The target is a bacterial protein containing a polymerase beta nucleotidyltransferase domain. The site is a largely helical surface with a short stretch of strand beside it, where nonpolar and aromatic side chains lie among lysines and glutamines. Our binder is a helical miniprotein of 67 residues. Every structure and binding outcome here is a computed prediction, and none has been measured in the laboratory.

The target sequence: MMPDKELIEKILSVMDNYPEIHIVILFGSAARNRLRPDSDIDIAVAGSRMFSSDQKYDMLLSLSEVLARDVDIVDLQAVAGPILQQALCEGLIIKKTSPPILAELIKKMWYNQADMMPYTRRILKARCKRFIHG

The starting binder: MTKEERKEIIRELLEEYGIDPDEFMDLVDEKLQERLAEGDVNDRNYEKILWQIQLKVLAELIEKKEQ

Predicted complex (target, then binder):
């Protein structure tokens, strides 16, 4: 059933009550159009700063009520690389009203990769280069 | 996301940060060629891999502009 226009419109109608949210991403099975009747809906959100637990809980309740399903809300300002990578690389961006916030998330995803495997490779390459030249 | 939606995101960010589109495309092509040499790219994952590379290159070039 997803992503269909009705689900996206319902999500965005809820997000209209949270003007501080500039990025909304539908990810997981819903983004792959494989939503089962009993599946949770994975929704990622981002504003200029992290949301409080109360704000996140309020969004969760509002979305769950409107969608008539369990919802998993992720604050992209609060998460580490694997979830951020999943959202940006595999998700469907349904709201993007701030280019700087989107750029920040894209850079954050890159830094997380560098801190894991790519960062280790870059350090090793730099050390080899220094030995040869110096 | 559709190919058109990805293009729109890329265009907006290149314009926002004054990034040369040719430099962007050259780096994407370079990284794509490296990934193709690893041998795990197929018709089912090509668009996903391309999008990942595009996001990575955007991050690099945006970082460069902000310095």
């Amino acid at each position: 059933m997803m992503p269909d226009k009705e689900l996206i419109e319902k999500i965005l109608s809820v997000m209209d009550n949270y003007p501080e949210i500039h990025i909304v991403i539908l990810f997981g099975s819903a983004a792959r159009n494989r939503l089962r009747p009993d599946s949770d809906i994975d929704i990622a959100v981002a504003g200029s700063r992290m949301f409080s637990s109360d704000q996140k809980y309020d969004m969760l309740l509002s979305l769950s009520e409107v969608l008539a399903r369990d919802v998993d809300i992720v604050d992209l300002q609060a998460v580490a690389g694997p979830i951020l990578q999943q959202a940006l690389c595999e998700g469907l961006i349904i709201k993007k009203t701030s280019p700087p916030i989107l750029a920040e998330l894209i850079k954050k995803m890159w830094y997380n990769q560098a801190d894991m495997m790519p960062y280790t490779r870059r350090i090793l390459k730099a050390r080899c280069k220094r030995f040869i030249h110096g | 996301m559709t190919k058109e939606e990805r293009k729109e995101i890329i265009r907006e960010l290149l314009e926002e940060y004054g990034i040369d589109p040719d430099e962007f495309m050259d780096l994407v092509d370079e990284k794509l060629q490296e990934r193709l040499a690893e041998g795990d790219v197929n018709d089912r994952n090509y668009e996903k891999i391309l999008w990942q590379i595009q996001l990575k290159v955007l991050a690099e070039l945006i970082e460069k502009k902000e310095q």

At the outset, the binder's first helix lies along the target's Lys96, Pro99 and Ala103, while its third runs from Leu88 and Cys89 to Trp110 and Tyr111. Each mutant is built on, and compared with, the current lead, meaning the best design so far.

After Leu13Gln + Leu58Val + Ile62Leu, does the binder hold the target more or less avidly? Far less avidly, the prediction says, and no reliable pose emerges. In the starting binder, Leu13 rests on the target's Pro99, Ile62 rests on Ala103 and Lys107, and Leu58 has no steady partner. Polar glutamine seems a poor match for a proline ring, but any of the substitutions could be responsible.

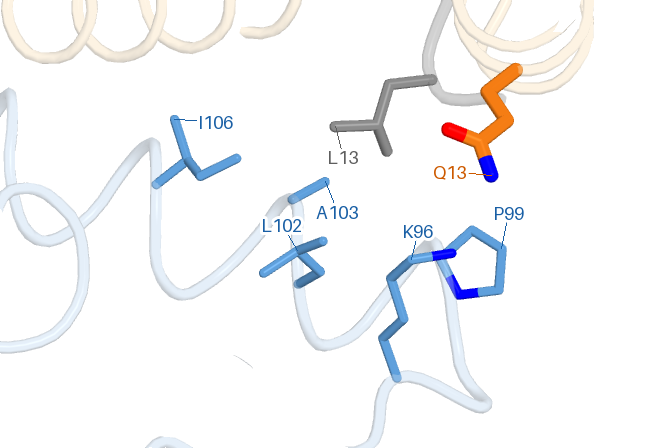
Leu13Gln is laid onto the earlier pose near Pro99 and Leu102, with the old side chain gray, the new one orange and target residues blue. Only one of the repeated predictions is pictured each time, with dashes for its possible hydrogen bonds; the text follows the consensus of the predictions, so the two can differ.

How would Ala59Gly change the binder's engagement with the target? It strengthens predicted engagement. Ala59, in the third helix, sits against the target's Ile106, Lys107 and Trp110, which glycine only grazes. Around it, the binder's Leu58 now reaches Ile106, Glu63 reaches Trp110 and Glu66 rests on Lys107, though Lys56 leaves Trp110. Glycine usually costs a helix some stability, but here removing a methyl group may let the neighbors settle closer. This mutant becomes the current lead.

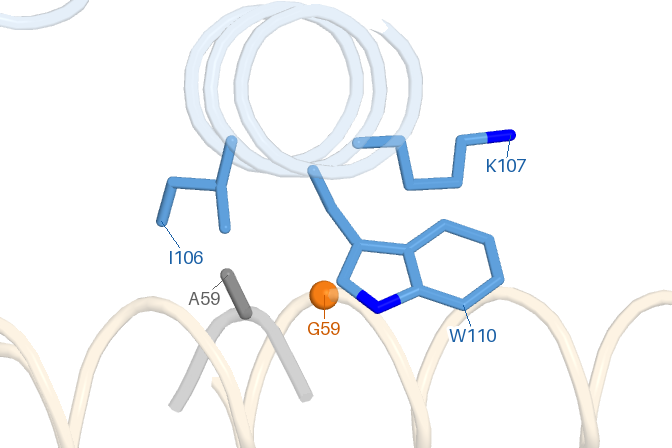
Ala59Gly is shown with the target's Ile106, Lys107 and Trp110.

Does Gln52Glu sacrifice binding strength? No, predicted strength improves. This third-helix position keeps its contact with the target's Cys89 and adds a hydrogen bond to Gln85. Glutamate is nearly the same shape as glutamine and a stronger hydrogen-bond acceptor, which may account for the gain. We carry it forward.

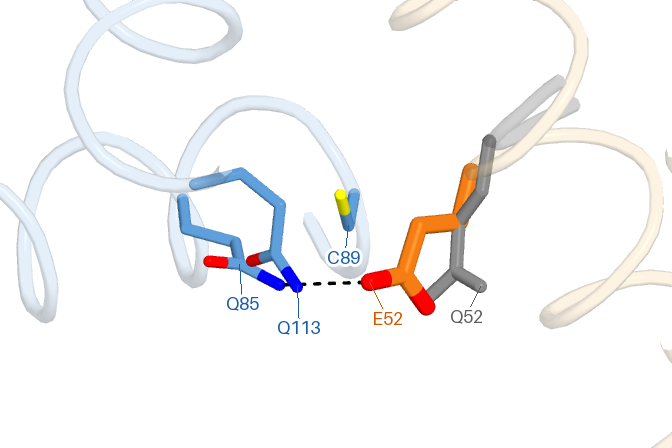
Gln52Glu is shown with the target's Gln85, Cys89 and Gln113.

What happens to binding if we go with Met1Leu + Glu34Gln + Lys56Ser? It is predicted to get much weaker, and the binder can no longer be placed with confidence. In the current lead, the binder's Met1 lies on the target's strand at Leu92 and Ile93, Lys56 leans on Gln113, and Glu34, in the second helix, has no lasting contact. Branched leucine may fit the strand less well, or serine may be too short, but we cannot separate these effects.

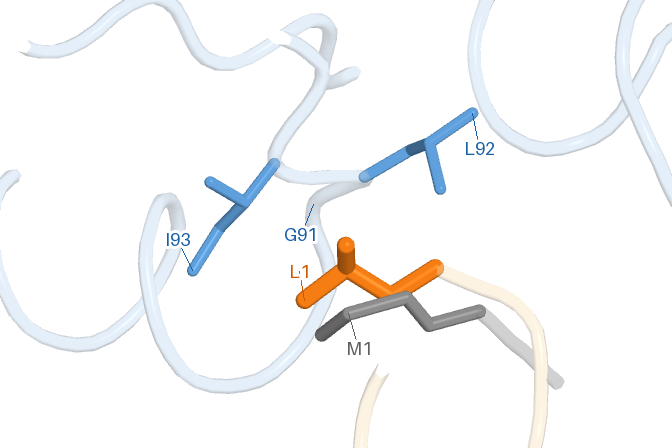
Met1Leu is overlaid on the earlier pose beside the target's Gly91, Leu92 and Ile93.

With Thr2Tyr + Trp51Ile + Leu55Ala, does the binder bind more or less avidly? Much less avidly, it seems, since the prediction finds no dependable pose. The binder's Thr2 only brushes the target's Met2, but the other positions are well engaged. Trp51 covers the target's Cys89 and hydrogen-bonds to the backbone of Leu88, while Leu55 nestles among Leu88, Cys89, Ile106 and Met109. Isoleucine's side chain cannot make that bond, and alanine would leave the nonpolar patch underfilled. Both are plausible causes, though neither is tested alone.

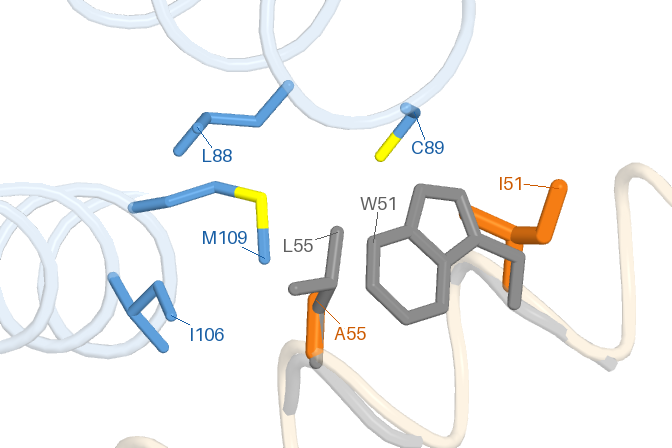
Leu55Ala and Trp51Ile are set on the earlier pose near the target's Leu88, Cys89, Ile106 and Met109.

What would Glu63Leu do to engagement with the target? It weakens predicted engagement greatly. In the current lead, the binder's Glu63 forms a salt bridge with the target's Lys107, hydrogen-bonds to Tyr111, and lies against both Trp110 and Tyr111. Leucine retains only a nonpolar contact with Lys107. Aromatic surroundings might seem to invite a greasy side chain, yet the carboxylate appears to be what holds this spot together.

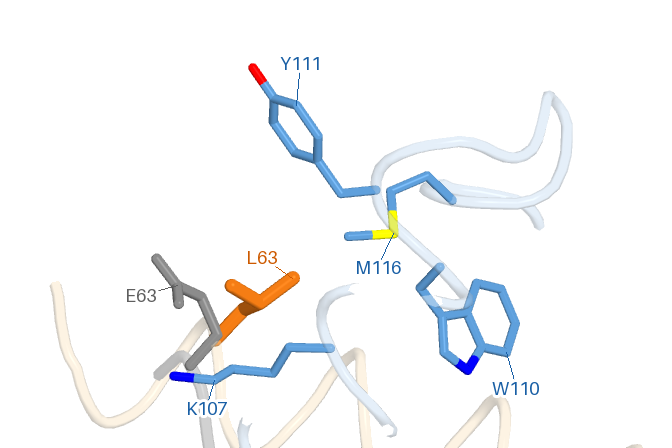
Glu63Leu is shown with the target's Lys107, Trp110 and Tyr111.

Does Lys48His cost any binding strength? No, predicted strength is roughly preserved. The binder's Lys48, early in the third helix, makes a salt bridge with the target's Glu90. Histidine gives that up but touches both Glu90 and Cys89. Either the bridge contributes little or the new contact makes up for it. The current lead keeps its lysine.

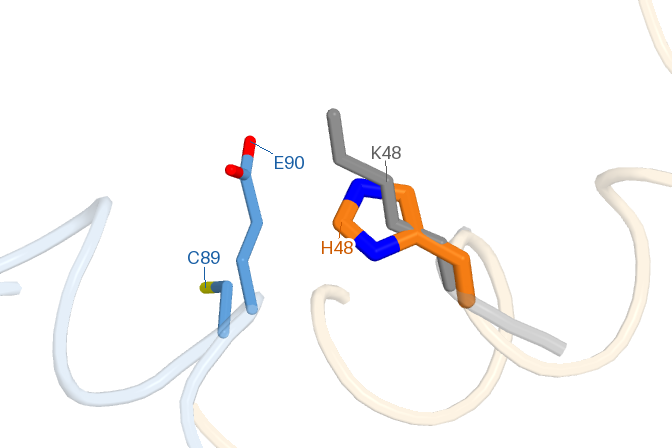
Lys48His is shown with the target's Cys89 and Glu90.

What happens to binding with Glu66Val? The modelled binding gets weaker. Near the binder's C-terminus, Glu66 lies along the target's Lys107 and pairs with its charge. Valine, short and neutral, hardly reaches that lysine, so the lost pairing is the likely cause. The penalty is smaller than for Glu63Leu, which also loses contacts with the aromatic rings.

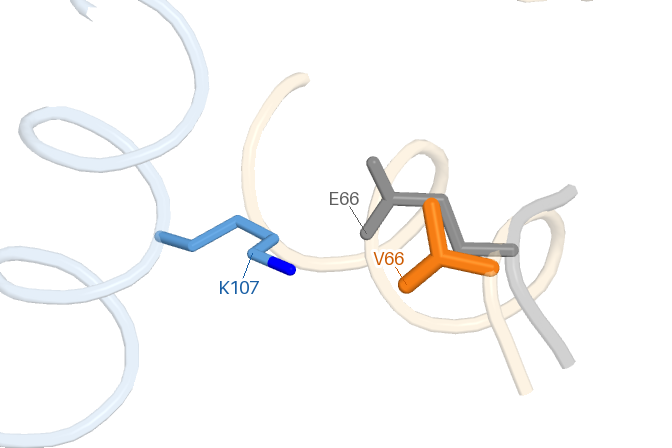
Glu66Val is shown with the target's Lys107.

After Glu12Thr, is the target bound more or less avidly? Far less avidly, by this prediction, which yields no trustworthy pose. The binder's Glu12 ties the first helix to the target's Lys96 through a salt bridge. Threonine lacks both the charge and the reach, and its branching is also less comfortable in a helix. Because this substitution stands alone, we can attribute the loss to this position.

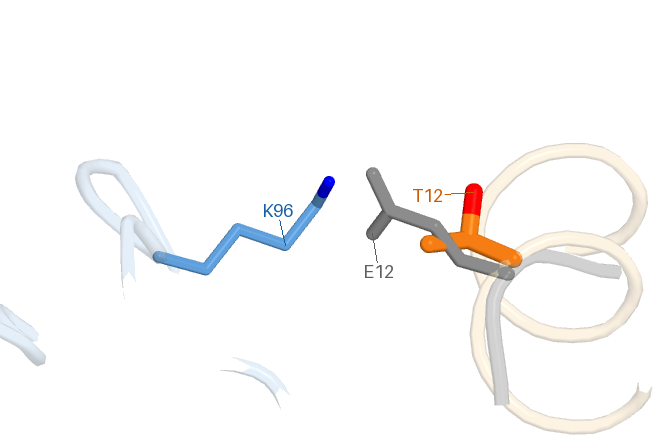
Glu12Thr is laid onto the earlier pose beside the target's Lys96.

How would Glu34Leu + Lys56Arg + Ile62Ala alter engagement? Predicted engagement falls sharply, and the pose becomes uncertain. The binder's Glu34 has no regular partner to lose, and arginine keeps the charge of Lys56, beside the target's Gln113, while adding bulk. Alanine removes most of the side chain with which Ile62 covers the target's Ala103 and Lys107. That makes position 62 a reasonable suspect, although the other substitutions may share the blame.

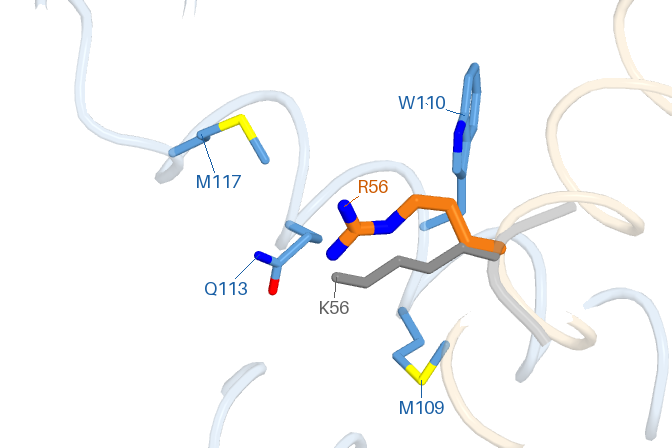
Lys56Arg is overlaid on the earlier pose near the target's Met109, Trp110 and Gln113.

Does Ile9Trp give up binding strength? Yes, a great deal in the prediction, with no credible pose remaining. The binder's Ile9, in the first helix, rests against the target's Lys96, whose long hydrocarbon stem can serve as a nonpolar surface. Tryptophan's broad, rigid rings are probably more than this space can accommodate.

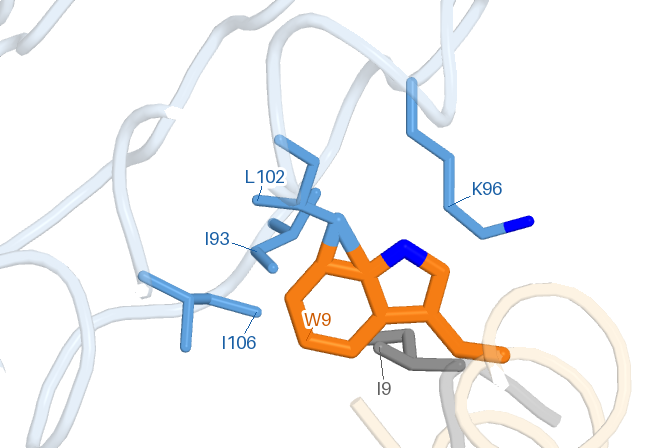
Ile9Trp is shown with the target's Ile93, Lys96, Leu102 and Ile106.

And what happens if we go with Glu38Lys? Binding is expected to get much weaker, and the binder finds no settled position. Glu38 sits in the binder's second helix without a steady contact to the target, so the contacts do not explain this result. Reversing the charge might disturb the binder itself or repel basic residues on the target, but both ideas are conjecture.

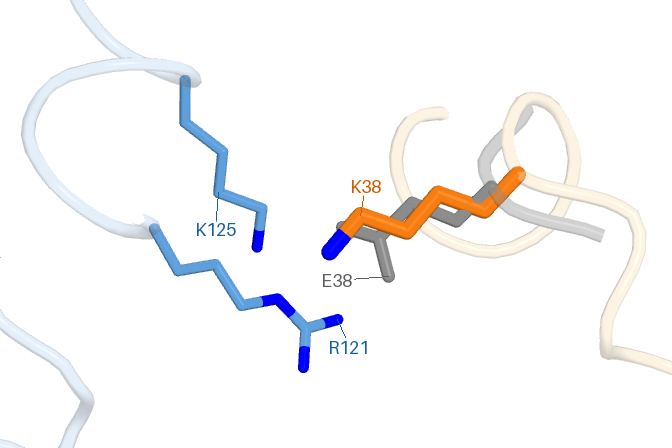
Glu38Lys is set on the earlier pose with the target's Arg121 and Lys125.

After Tyr17Arg + Glu63His + Glu66Thr, does the binder bind more or less avidly? Far less avidly, it seems, and no convincing complex is predicted. The binder loses the ring that Tyr17 lays on the target's Ala103, along with the glutamates that pair with Lys107. The earlier single substitutions at 63 and 66 suggest that losing those acids could be enough, so we learn little about Tyr17 itself.

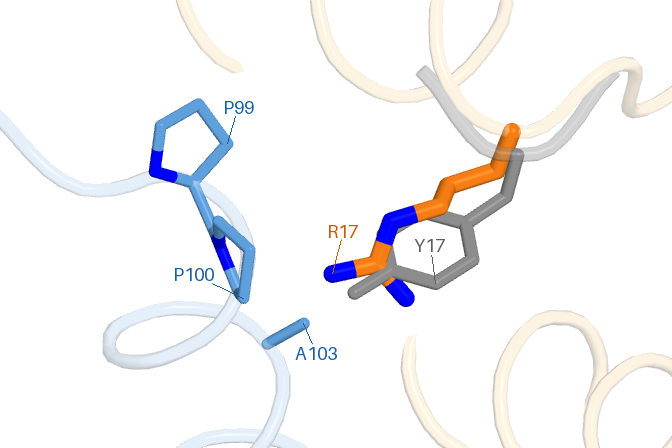
Tyr17Arg is laid onto the earlier pose near the target's Pro99, Pro100 and Ala103.

How would Lys56Met + Glu60Arg + Lys64Glu change engagement with the target? It strengthens engagement in the prediction. Where the binder's Lys56 touches only the target's Gln113, methionine also spreads over Met109 and Trp110. Arg60 lies on Trp110 as Glu60 does, and position 64 stays clear of the target with either side chain. The pose shifts, and the binder's Leu58 leaves Ile106. Flexible, nonpolar methionine suits this patch, and arginine can stack on an aromatic ring, but the credit belongs to the set. All three substitutions enter the current lead.

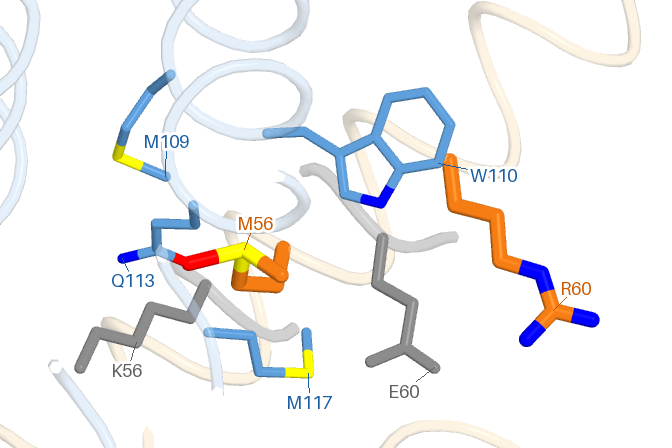
Lys56Met and Glu60Arg are shown with the target's Met109, Trp110 and Gln113.

Does Ile9Phe sacrifice binding strength? Yes, predicted strength drops steeply, and no firm pose is found. The binder's Ile9 still lies against the target's Lys96 in the current lead. Phenylalanine is smaller than tryptophan and entirely nonpolar, yet it also fares badly. Together these mutants suggest that the position needs a compact side chain and has no room for an aromatic ring.

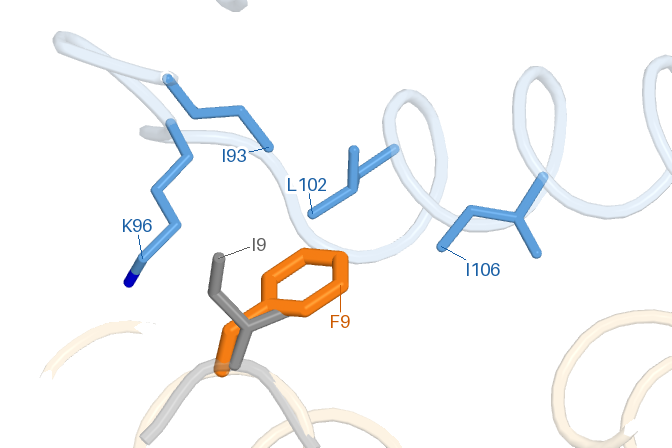
Ile9Phe is overlaid on the earlier pose near the target's Ile93, Lys96, Leu102 and Ile106.

What happens to binding if we go with Glu52Phe? Predicted binding improves. In the current lead, the binder's Glu52 touches the target's Cys89 but no longer shows its hydrogen bond to Gln85. Phenylalanine keeps Cys89 and extends to Met109 and Gln113. The pose shifts again, bringing the binder's Leu13 onto Leu102 and returning Leu58 to Ile106. Glutamate's earlier advantage may have depended on that hydrogen bond, and in this setting a ring covering more surface appears to serve better. This mutant becomes the current lead.

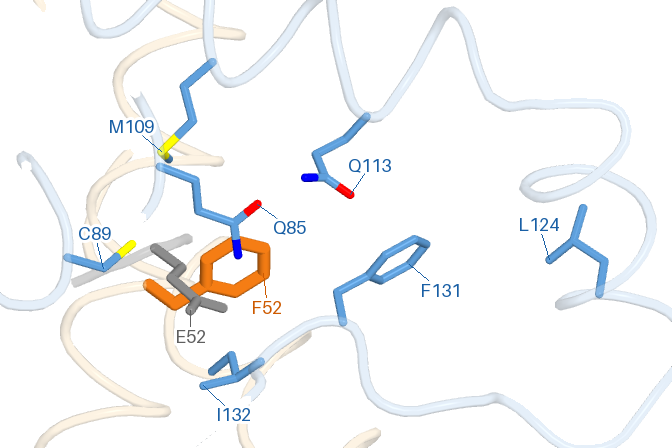
Glu52Phe is shown with the target's Gln85, Cys89, Met109 and Gln113.

After Glu38Tyr, does the binder bind more or less avidly? Apparently neither, as predicted binding looks unchanged. Like glutamate, tyrosine makes no steady contact with the target. Elsewhere, the binder's Lys48 gains a contact with the target's Glu90, while Leu13 slips off Leu102. Since this position can do without its acid, the trouble with Glu38Lys may lie in the positive charge. The current lead keeps Glu38.

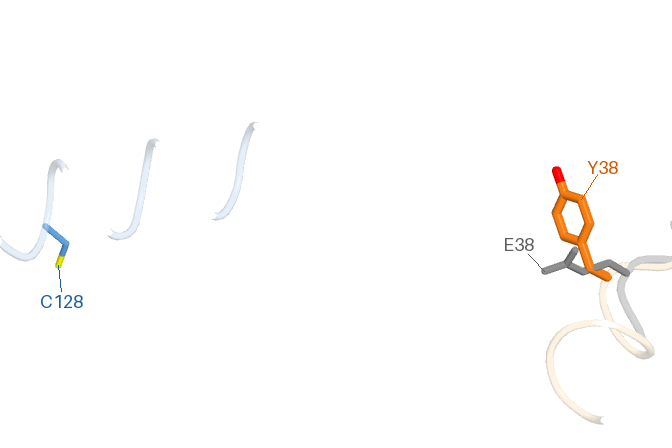
Glu38Tyr is shown with the target's Cys128.

The best design overall is therefore the mutant that introduces Phe52. Relative to the start, it carries Gln52Phe + Lys56Met + Ala59Gly + Glu60Arg + Lys64Glu, all in the third helix. It is predicted to bind far better than the starting binder, and its interface is modelled with confidence.

The final binder: MTKEERKEIIRELLEEYGIDPDEFMDLVDEKLQERLAEGDVNDRNYEKILWFIQLMVLGRLIEEKEQ

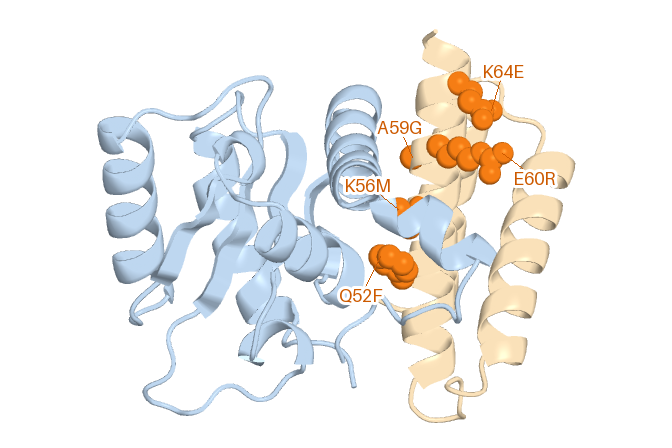
The whole final complex is shown with the target pale blue, the binder pale orange and the side chains that differ from the start as orange spheres.

So what does this target want from a binder? The predictions favor nonpolar cover over the target's Leu88, Cys89, Ile106, Met109 and Trp110. Phenylalanine at binder position 52 helps on its own, while the case for Trp51, Leu55, Met56 and Arg60, and for Ile62 farther along, rests on contacts and combined substitutions. At position 59, glycine is favored over alanine, probably because it lets the third helix sit close.

Around that patch, the predictions favor acids facing the target's lysines: Glu12 for Lys96, and Glu63 and Glu66 for Lys107, with Glu63 also bonding to Tyr111. They favor keeping compact isoleucine at position 9, and they tolerate histidine at 48 and tyrosine at 38. They argue against replacing those acids with neutral side chains, putting an aromatic ring at 9, or placing lysine at 38.